Researcher: The target is an ArsR family transcriptional regulator from Bacillaceae.

Its sequence: MNHPDLTSQTAMYKMLSDEKRLHILRFLKVGGLCVCDLEVLLEMSQPAVSQHLRKLKQTGLITSHRHDQWQIYTLNEGYGHYDQLLSILDNLPSAKEQVDEITASGIRSRCSIEITEIRFLEKRK

The starting minibinder, 64 residues long: SPELLMARVRYTSAARKPQWYDFYILRDKDGNFYILKIIGEDGEEYDFDESDIEEVKDQLRRLL

The predicted pose of the binder on its target:
Amino acid sequence: MNHPDLTSQTAMYKMLSDEKRLHILRFLKVGGLCVCDLEVLLEMSQPAVSQHLRKLKQTGLITSHRHDQWQIYTLNEGYGHYDQLLSILDNLPSAKEQVDEITASGIRSRCSIEITEIRFLEKRK
Amino acid sequence: SPELLMARVRYTSAARKPQWYDFYILRDKDGNFYILKIIGEDGEEYDFDESDIEEVKDQLRRLL
Repeated sequence: MNHPDLTSQTAMYKMLSDEKRLHILRFLKVGGLCVCDLEVLLEMSQPAVSQHLRKLKQTGLITSHRHDQWQIYTLNEGYGHYDQLLSILDNLPSAKEQVDEITASGIRSRCSIEITEIRFLEKRK
Repeated sequence: SPELLMARVRYTSAARKPQWYDFYILRDKDGNFYILKIIGEDGEEYDFDESDIEEVKDQLRRLL
């Protein structure tokens, strides 16, 4: 039986110790989601969600791919402790109904980003 | 020569009222855009998702 690397285990548990990141992982266990989906599910701003996603991705717990204009995040099945991660998440309340509702809702079409003003800030001599 | 500009961006999601972010952007001599920093209404610096960054750049190309 192989022993887990305590350093990589510590990094995983540090990520899991944040309630918002734990919720993100719960949601991603159900299916791939974009930032807009997670903003609704978490009731958080886009930058706050993105900050958590960056940390999870840097640690290797999640990965992403582009689909059309959206970056879709998923659990990283290649993560060295993936089976352990799933075991932890399986003991949490299911998020299936919440995720299925968001996926069916068309929420992505109601999210938008729009430039409202452009200002040139500096003139060159 | 490169130009420094600010694009004020309104971000709308179904869960929250609109919020505004100021994107500080460098336009190089070839017309490429580089995001230097993004400042929220609270004055703090933020990161945006890759797809949102590309959308802002696409809008800049259409407007400028």

Where does the binder sit?

Modeller: Every structure and every effect on binding here is computed, not measured. The binder's first strand pairs with the target's backbone from Ser112 to Leu121, and its helix covers target Ile113, Ile115 and Ile118. It also reaches the target's helices around Glu39, Val40, Gln46 and Arg54.

Researcher: What happens with binder Met6 to Asp, Tyr46 to Ile and Glu50 to His?

Modeller: The variant ranks about level with the start. Asp6 keeps the strand pairing and adds a salt bridge to target Arg119, while Ile46 still rests on target Pro47. Position 50 loses only a marginal contact, and binder Ala7 leaves target Ile115.

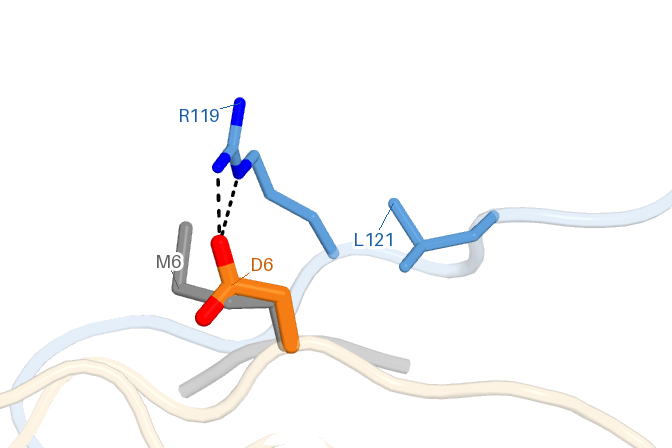
Binder Met6 (gray) to Asp (orange), beside target Arg119 and Leu121 (blue). In every panel, a dashed line is a polar contact in that particular model; some don't hold up in repeat predictions, and the text doesn't count them.

Researcher: And Glu3 to Asp, Gln19 to Tyr and Asp49 to Pro?

Modeller: These are predicted to be tolerated. The loop proline stays against target Val35 but cannot hydrogen-bond to Tyr73. Binder Tyr19 meets target Ser45 more fully than glutamine does, and Asp3 remains on target Phe120.

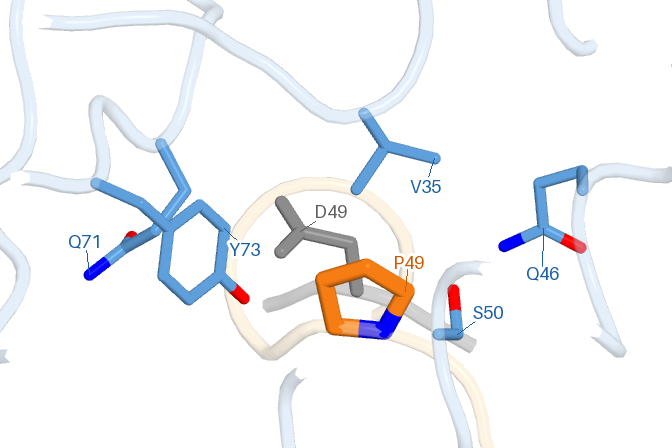
Asp49 to Pro, with target Val35, Gln46 and Tyr73.

Researcher: Ser1 to Asp alone?

Modeller: The ranking hardly moves. Neither residue at the binder's tip holds a contact with the target, which probably explains it.

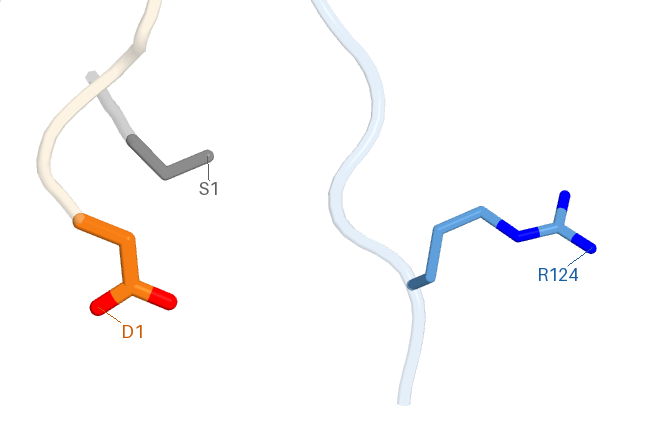
Ser1 to Asp, with target Arg124.

Researcher: What about Asp47 to Leu, in a loop?

Modeller: It is predicted to be tolerated. The salt bridge to target Arg54 disappears and leucine only grazes the surface, so that charge pair seems dispensable.

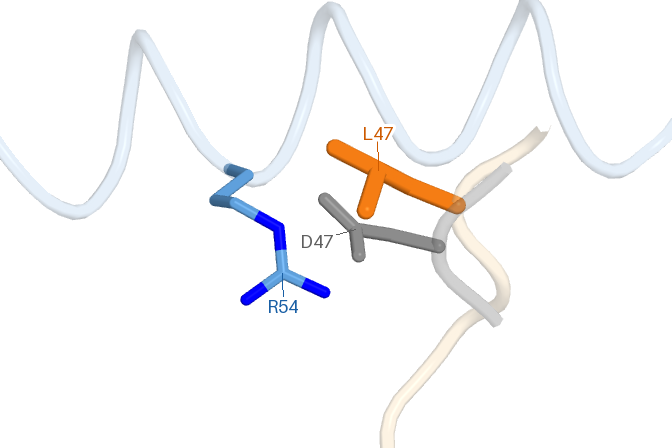
Asp47 to Leu, with target Arg54.

Researcher: Asp49 to Lys, Glu55 to Asp and Leu60 to Phe?

Modeller: This variant ranks lower, and its placement is too uncertain to read new contacts. Originally, Asp49 meets target Val35 and Tyr73, while the two helix residues cover target Ile113, Ile115 and Ile118. Reversing a charge or reshaping that helix face could spoil the fit, but no single substitution can be blamed.

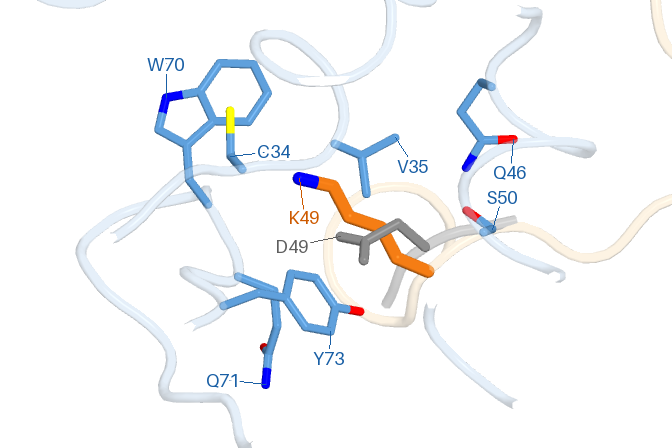
Asp49 to Lys, overlaid on the earlier design's pose, with target Val35, Gln46 and Tyr73.

Researcher: Leu5 to Lys, in the first strand?

Modeller: It ranks much the same. Lysine lies against target Phe120 as leucine does, probably using its long carbon stem, although some packing elsewhere lapses, including binder Leu60 on target Ile118.

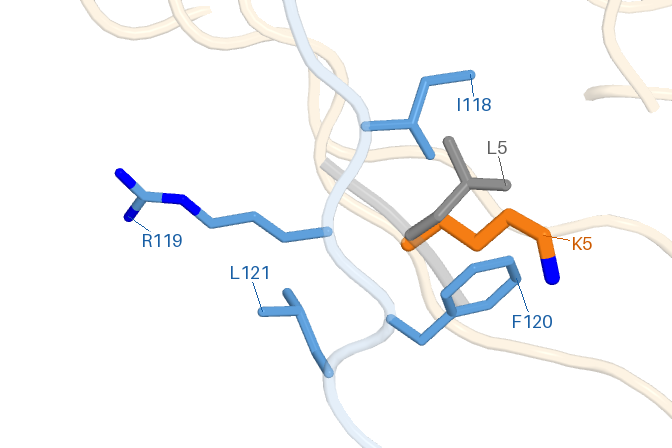
Leu5 to Lys, with target Ile118 through Leu121.

Researcher: How does Asp49 to Glu fare?

Modeller: The predicted effect is neutral. The longer acid keeps the hydrogen bond to target Tyr73 and gives up contact with Val35, apparently at little cost.

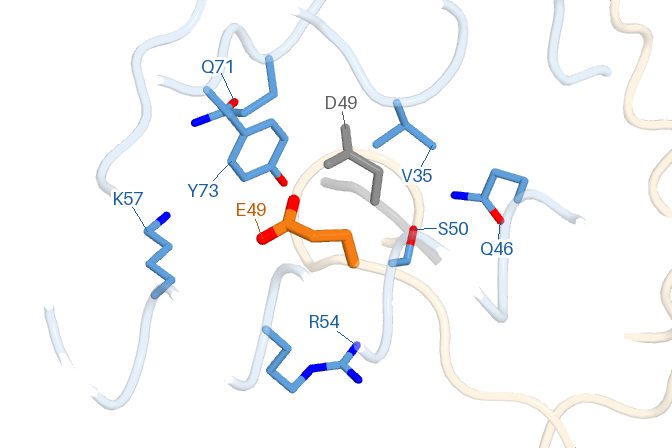
Asp49 to Glu, with target Val35, Gln71 and Tyr73.

Researcher: Ala15 to Gly, Arg16 to Asn and Asp52 to Glu?

Modeller: They are predicted to be tolerated, leaving the start as the best design so far. Loop positions 15 and 16 let go of target Val40 and Glu43 through Ser45. In the helix, Glu52 adds a hydrogen bond to target Ser50 but brings its negative charge near target Glu39. Gains and losses may offset each other.

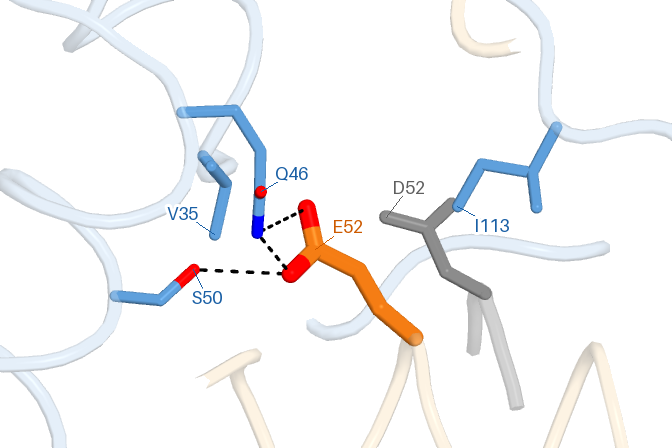
Asp52 to Glu, with target Gln46, Ser50 and Ile113.

Researcher: Tyr11 to Arg, near the end of the first strand?

Modeller: That ranks far higher and becomes the best design so far. Tyrosine hydrogen-bonds to target Glu39, whereas arginine forms a salt bridge with it and still lies along target Gln46 and Ile113. The likely benefit is a complementary charge on a side chain long enough to preserve the packing. Binder Ala15 also gains contact with Glu39, and binder Ser51 hydrogen-bonds to the backbone of target Gln71.

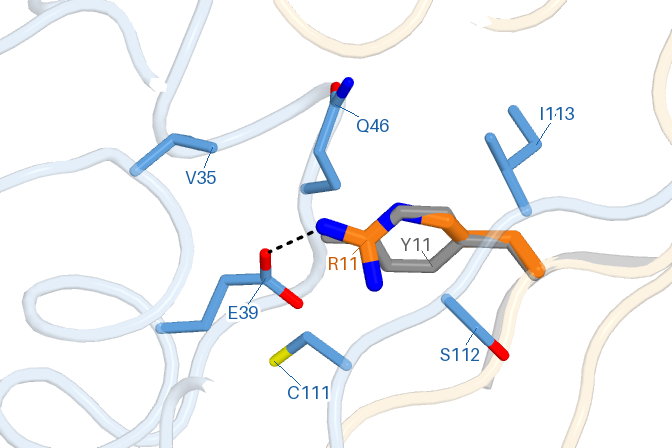
Tyr11 to Arg, with target Glu39, Gln46 and Ile113.

Researcher: With Arg11 in place, what does Ala14 to Pro do?

Modeller: It is predicted to be advantageous and is carried forward. Proline retains alanine's contacts with target Ile107 and Arg110 and also reaches Val40. Its compact ring may fill this patch better while stiffening the loop. Elsewhere, the backbone of binder Asp49 gains a hydrogen bond to target Gln46.

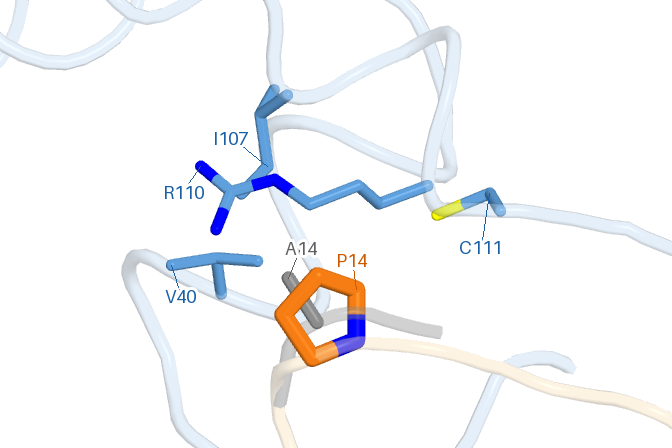
Ala14 to Pro, with target Val40, Ile107 and Arg110.

Researcher: And changing Arg11 back to Tyr?

Modeller: The reversal ranks lower, so Arg11 stays. The salt bridge to target Glu39 reverts to a hydrogen bond, and binder Asp49 and Ser51 lose their hydrogen bonds to target Gln46 and Gln71. This supports the value of arginine's charge here.

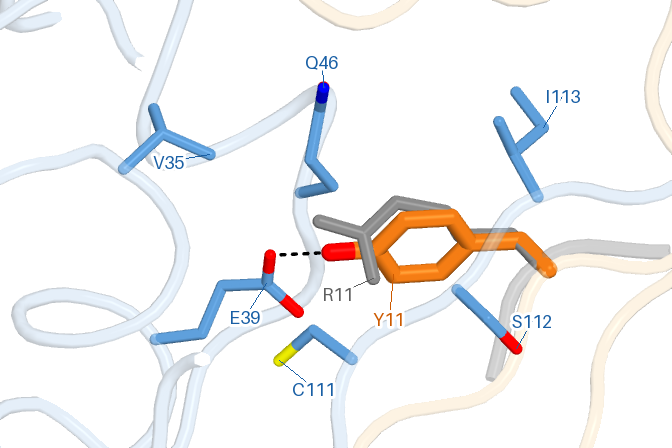
Arg11 to Tyr, with target Glu39, Gln46 and Ile113.

Researcher: Ala15 to Phe?

Modeller: The rank is essentially unchanged. Phenylalanine keeps this loop position on target Val40 but loses Glu39, so the extra bulk finds no new partner.

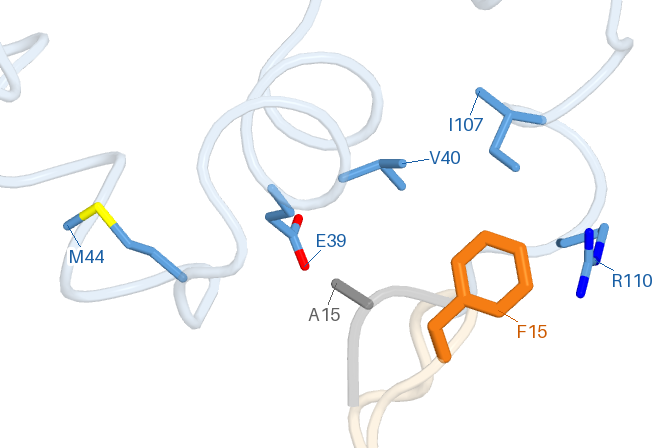
Ala15 to Phe, with target Glu39 and Val40.

Researcher: Arg16 to Asn, Gln19 to Leu and Glu44 to Lys?

Modeller: Together they rank higher, and all are kept. Where Arg16 leans on target Ser45, the shorter Asn16 hydrogen-bonds to the backbone of target Met44. Binder position 19 still only skims Ser45, and binder position 44 has no lasting contact before or after. The new hydrogen bond may contribute, but Asn16 lacks it in the earlier variant with Gly15, and none of these substitutions is tested alone.

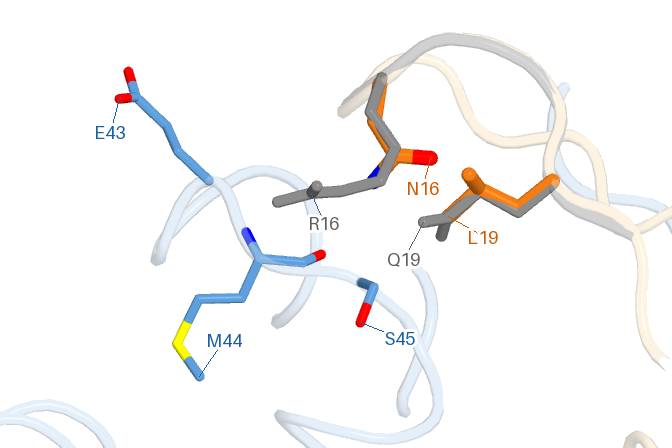
Arg16 to Asn and Gln19 to Leu, with target Glu43, Met44 and Ser45.

Researcher: Ala15 to Leu, Asn16 to Gly and Asp49 to Glu?

Modeller: That combination is predicted to be severely damaging. Leu15 reaches target Glu43, but Gly16 loses the bond to target Met44, and Glu49 loses hydrogen bonds to target Gln46, Ser50 and Tyr73. Binder Arg11 also slips off target Ile113. New contacts around binder Thr12 and Pro14 evidently do not compensate. Since Glu49 alone is tolerated in the starting design, any harm from it would depend on context.

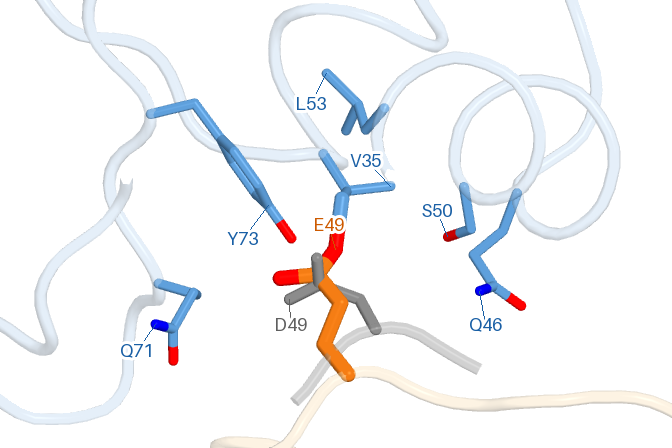
Asp49 to Glu, with target Gln46, Ser50 and Tyr73.

Researcher: Pro14 to Tyr, Tyr46 to Glu and Ser51 to Glu?

Modeller: This ranks far below the best design so far. Tyr14 loses target Arg110, and Glu46 scarcely reaches target Pro47, which binder Tyr21 also leaves. Glu51 gains a salt bridge to target Lys57 and a hydrogen bond to Ser64, but gives up target Trp70 and the bond to Gln71's backbone. Lost packing may outweigh the polar gains, though the individual effects cannot be separated.

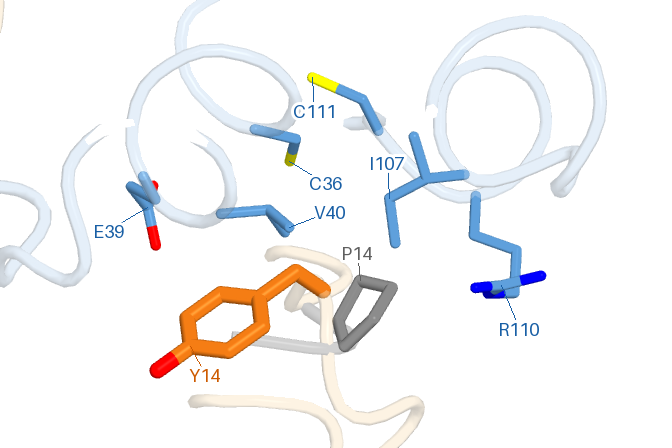
Pro14 to Tyr, with target Val40, Ile107 and Arg110.

Researcher: Arg8 to Tyr, in the first strand?

Modeller: It is predicted to be tolerated, without gain. Backbone pairing with target Thr116 and Glu117 persists. Tyrosine forfeits the salt bridge to Glu117, but lies against it and target Arg119 and removes a positive charge near the latter, plausibly an even trade.

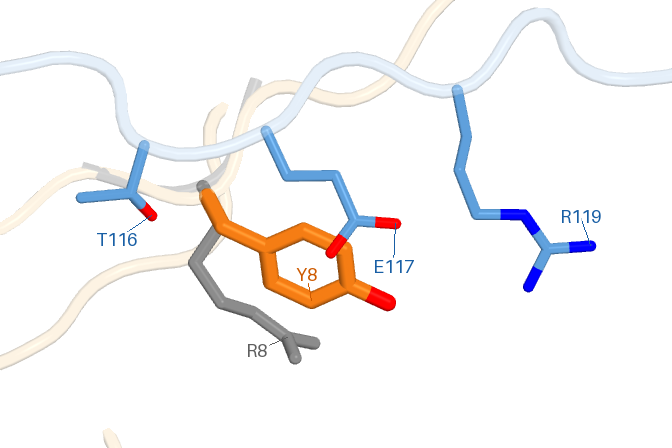
Arg8 to Tyr, with target Thr116, Glu117 and Arg119.

Researcher: And Arg10 to Lys?

Modeller: It ranks about level. The salt bridge to target Glu114 goes while the backbone pairing remains, suggesting that this charge pair adds little.

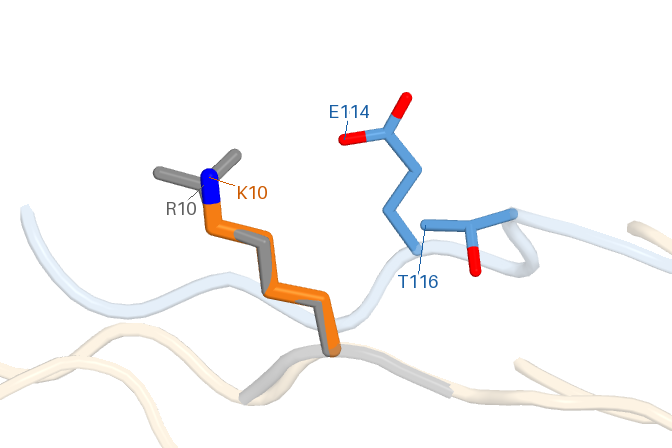
Arg10 to Lys, with target Glu114 and Thr116.

Researcher: Which design is best overall?

Modeller: The one carrying Tyr11 to Arg, Ala14 to Pro, Arg16 to Asn, Gln19 to Leu and Glu44 to Lys. It ranks far higher than the start, and its interface is predicted with confidence.

Its sequence: SPELLMARVRRTSPANKPLWYDFYILRDKDGNFYILKIIGEDGKEYDFDESDIEEVKDQLRRLL

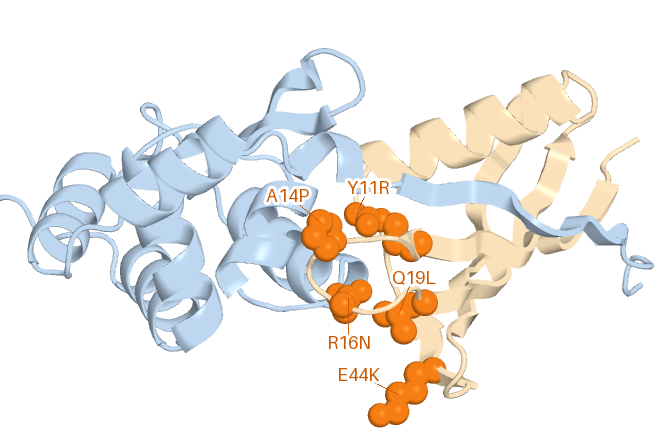
The final complex, with the target pale blue, the binder pale orange and side chains that differ from the start as orange spheres.

Researcher: So what does this target want from a binder?

Modeller: The predictions favor a strand paired along target Ser112 to Leu121, backed by nonpolar residues such as binder Val56, Leu60 and Leu63 over the target's isoleucines. Binder positions 5, 6, 8 and 10 accept other side chains while that pairing holds.

The clearest preferences are arginine at binder position 11, facing target Glu39, and proline at 14, against target Val40, Ile107 and Arg110. Binder Asn16, Leu19 and Lys44 are favored as a group. Small polar residues at binder positions 49 and 51 supply hydrogen bonds around target Gln46, Gln71 and Tyr73, while tyrosine or isoleucine at binder position 46 covers target Pro47.

The predictions disfavor giving up Arg11, as well as combinations that strip those hydrogen bonds, uncover Pro47 while enlarging position 14, or pair Lys49 with a reshaped helix face. An extra salt bridge does not by itself promise a higher rank: the only one tied to a predicted gain is with target Glu39.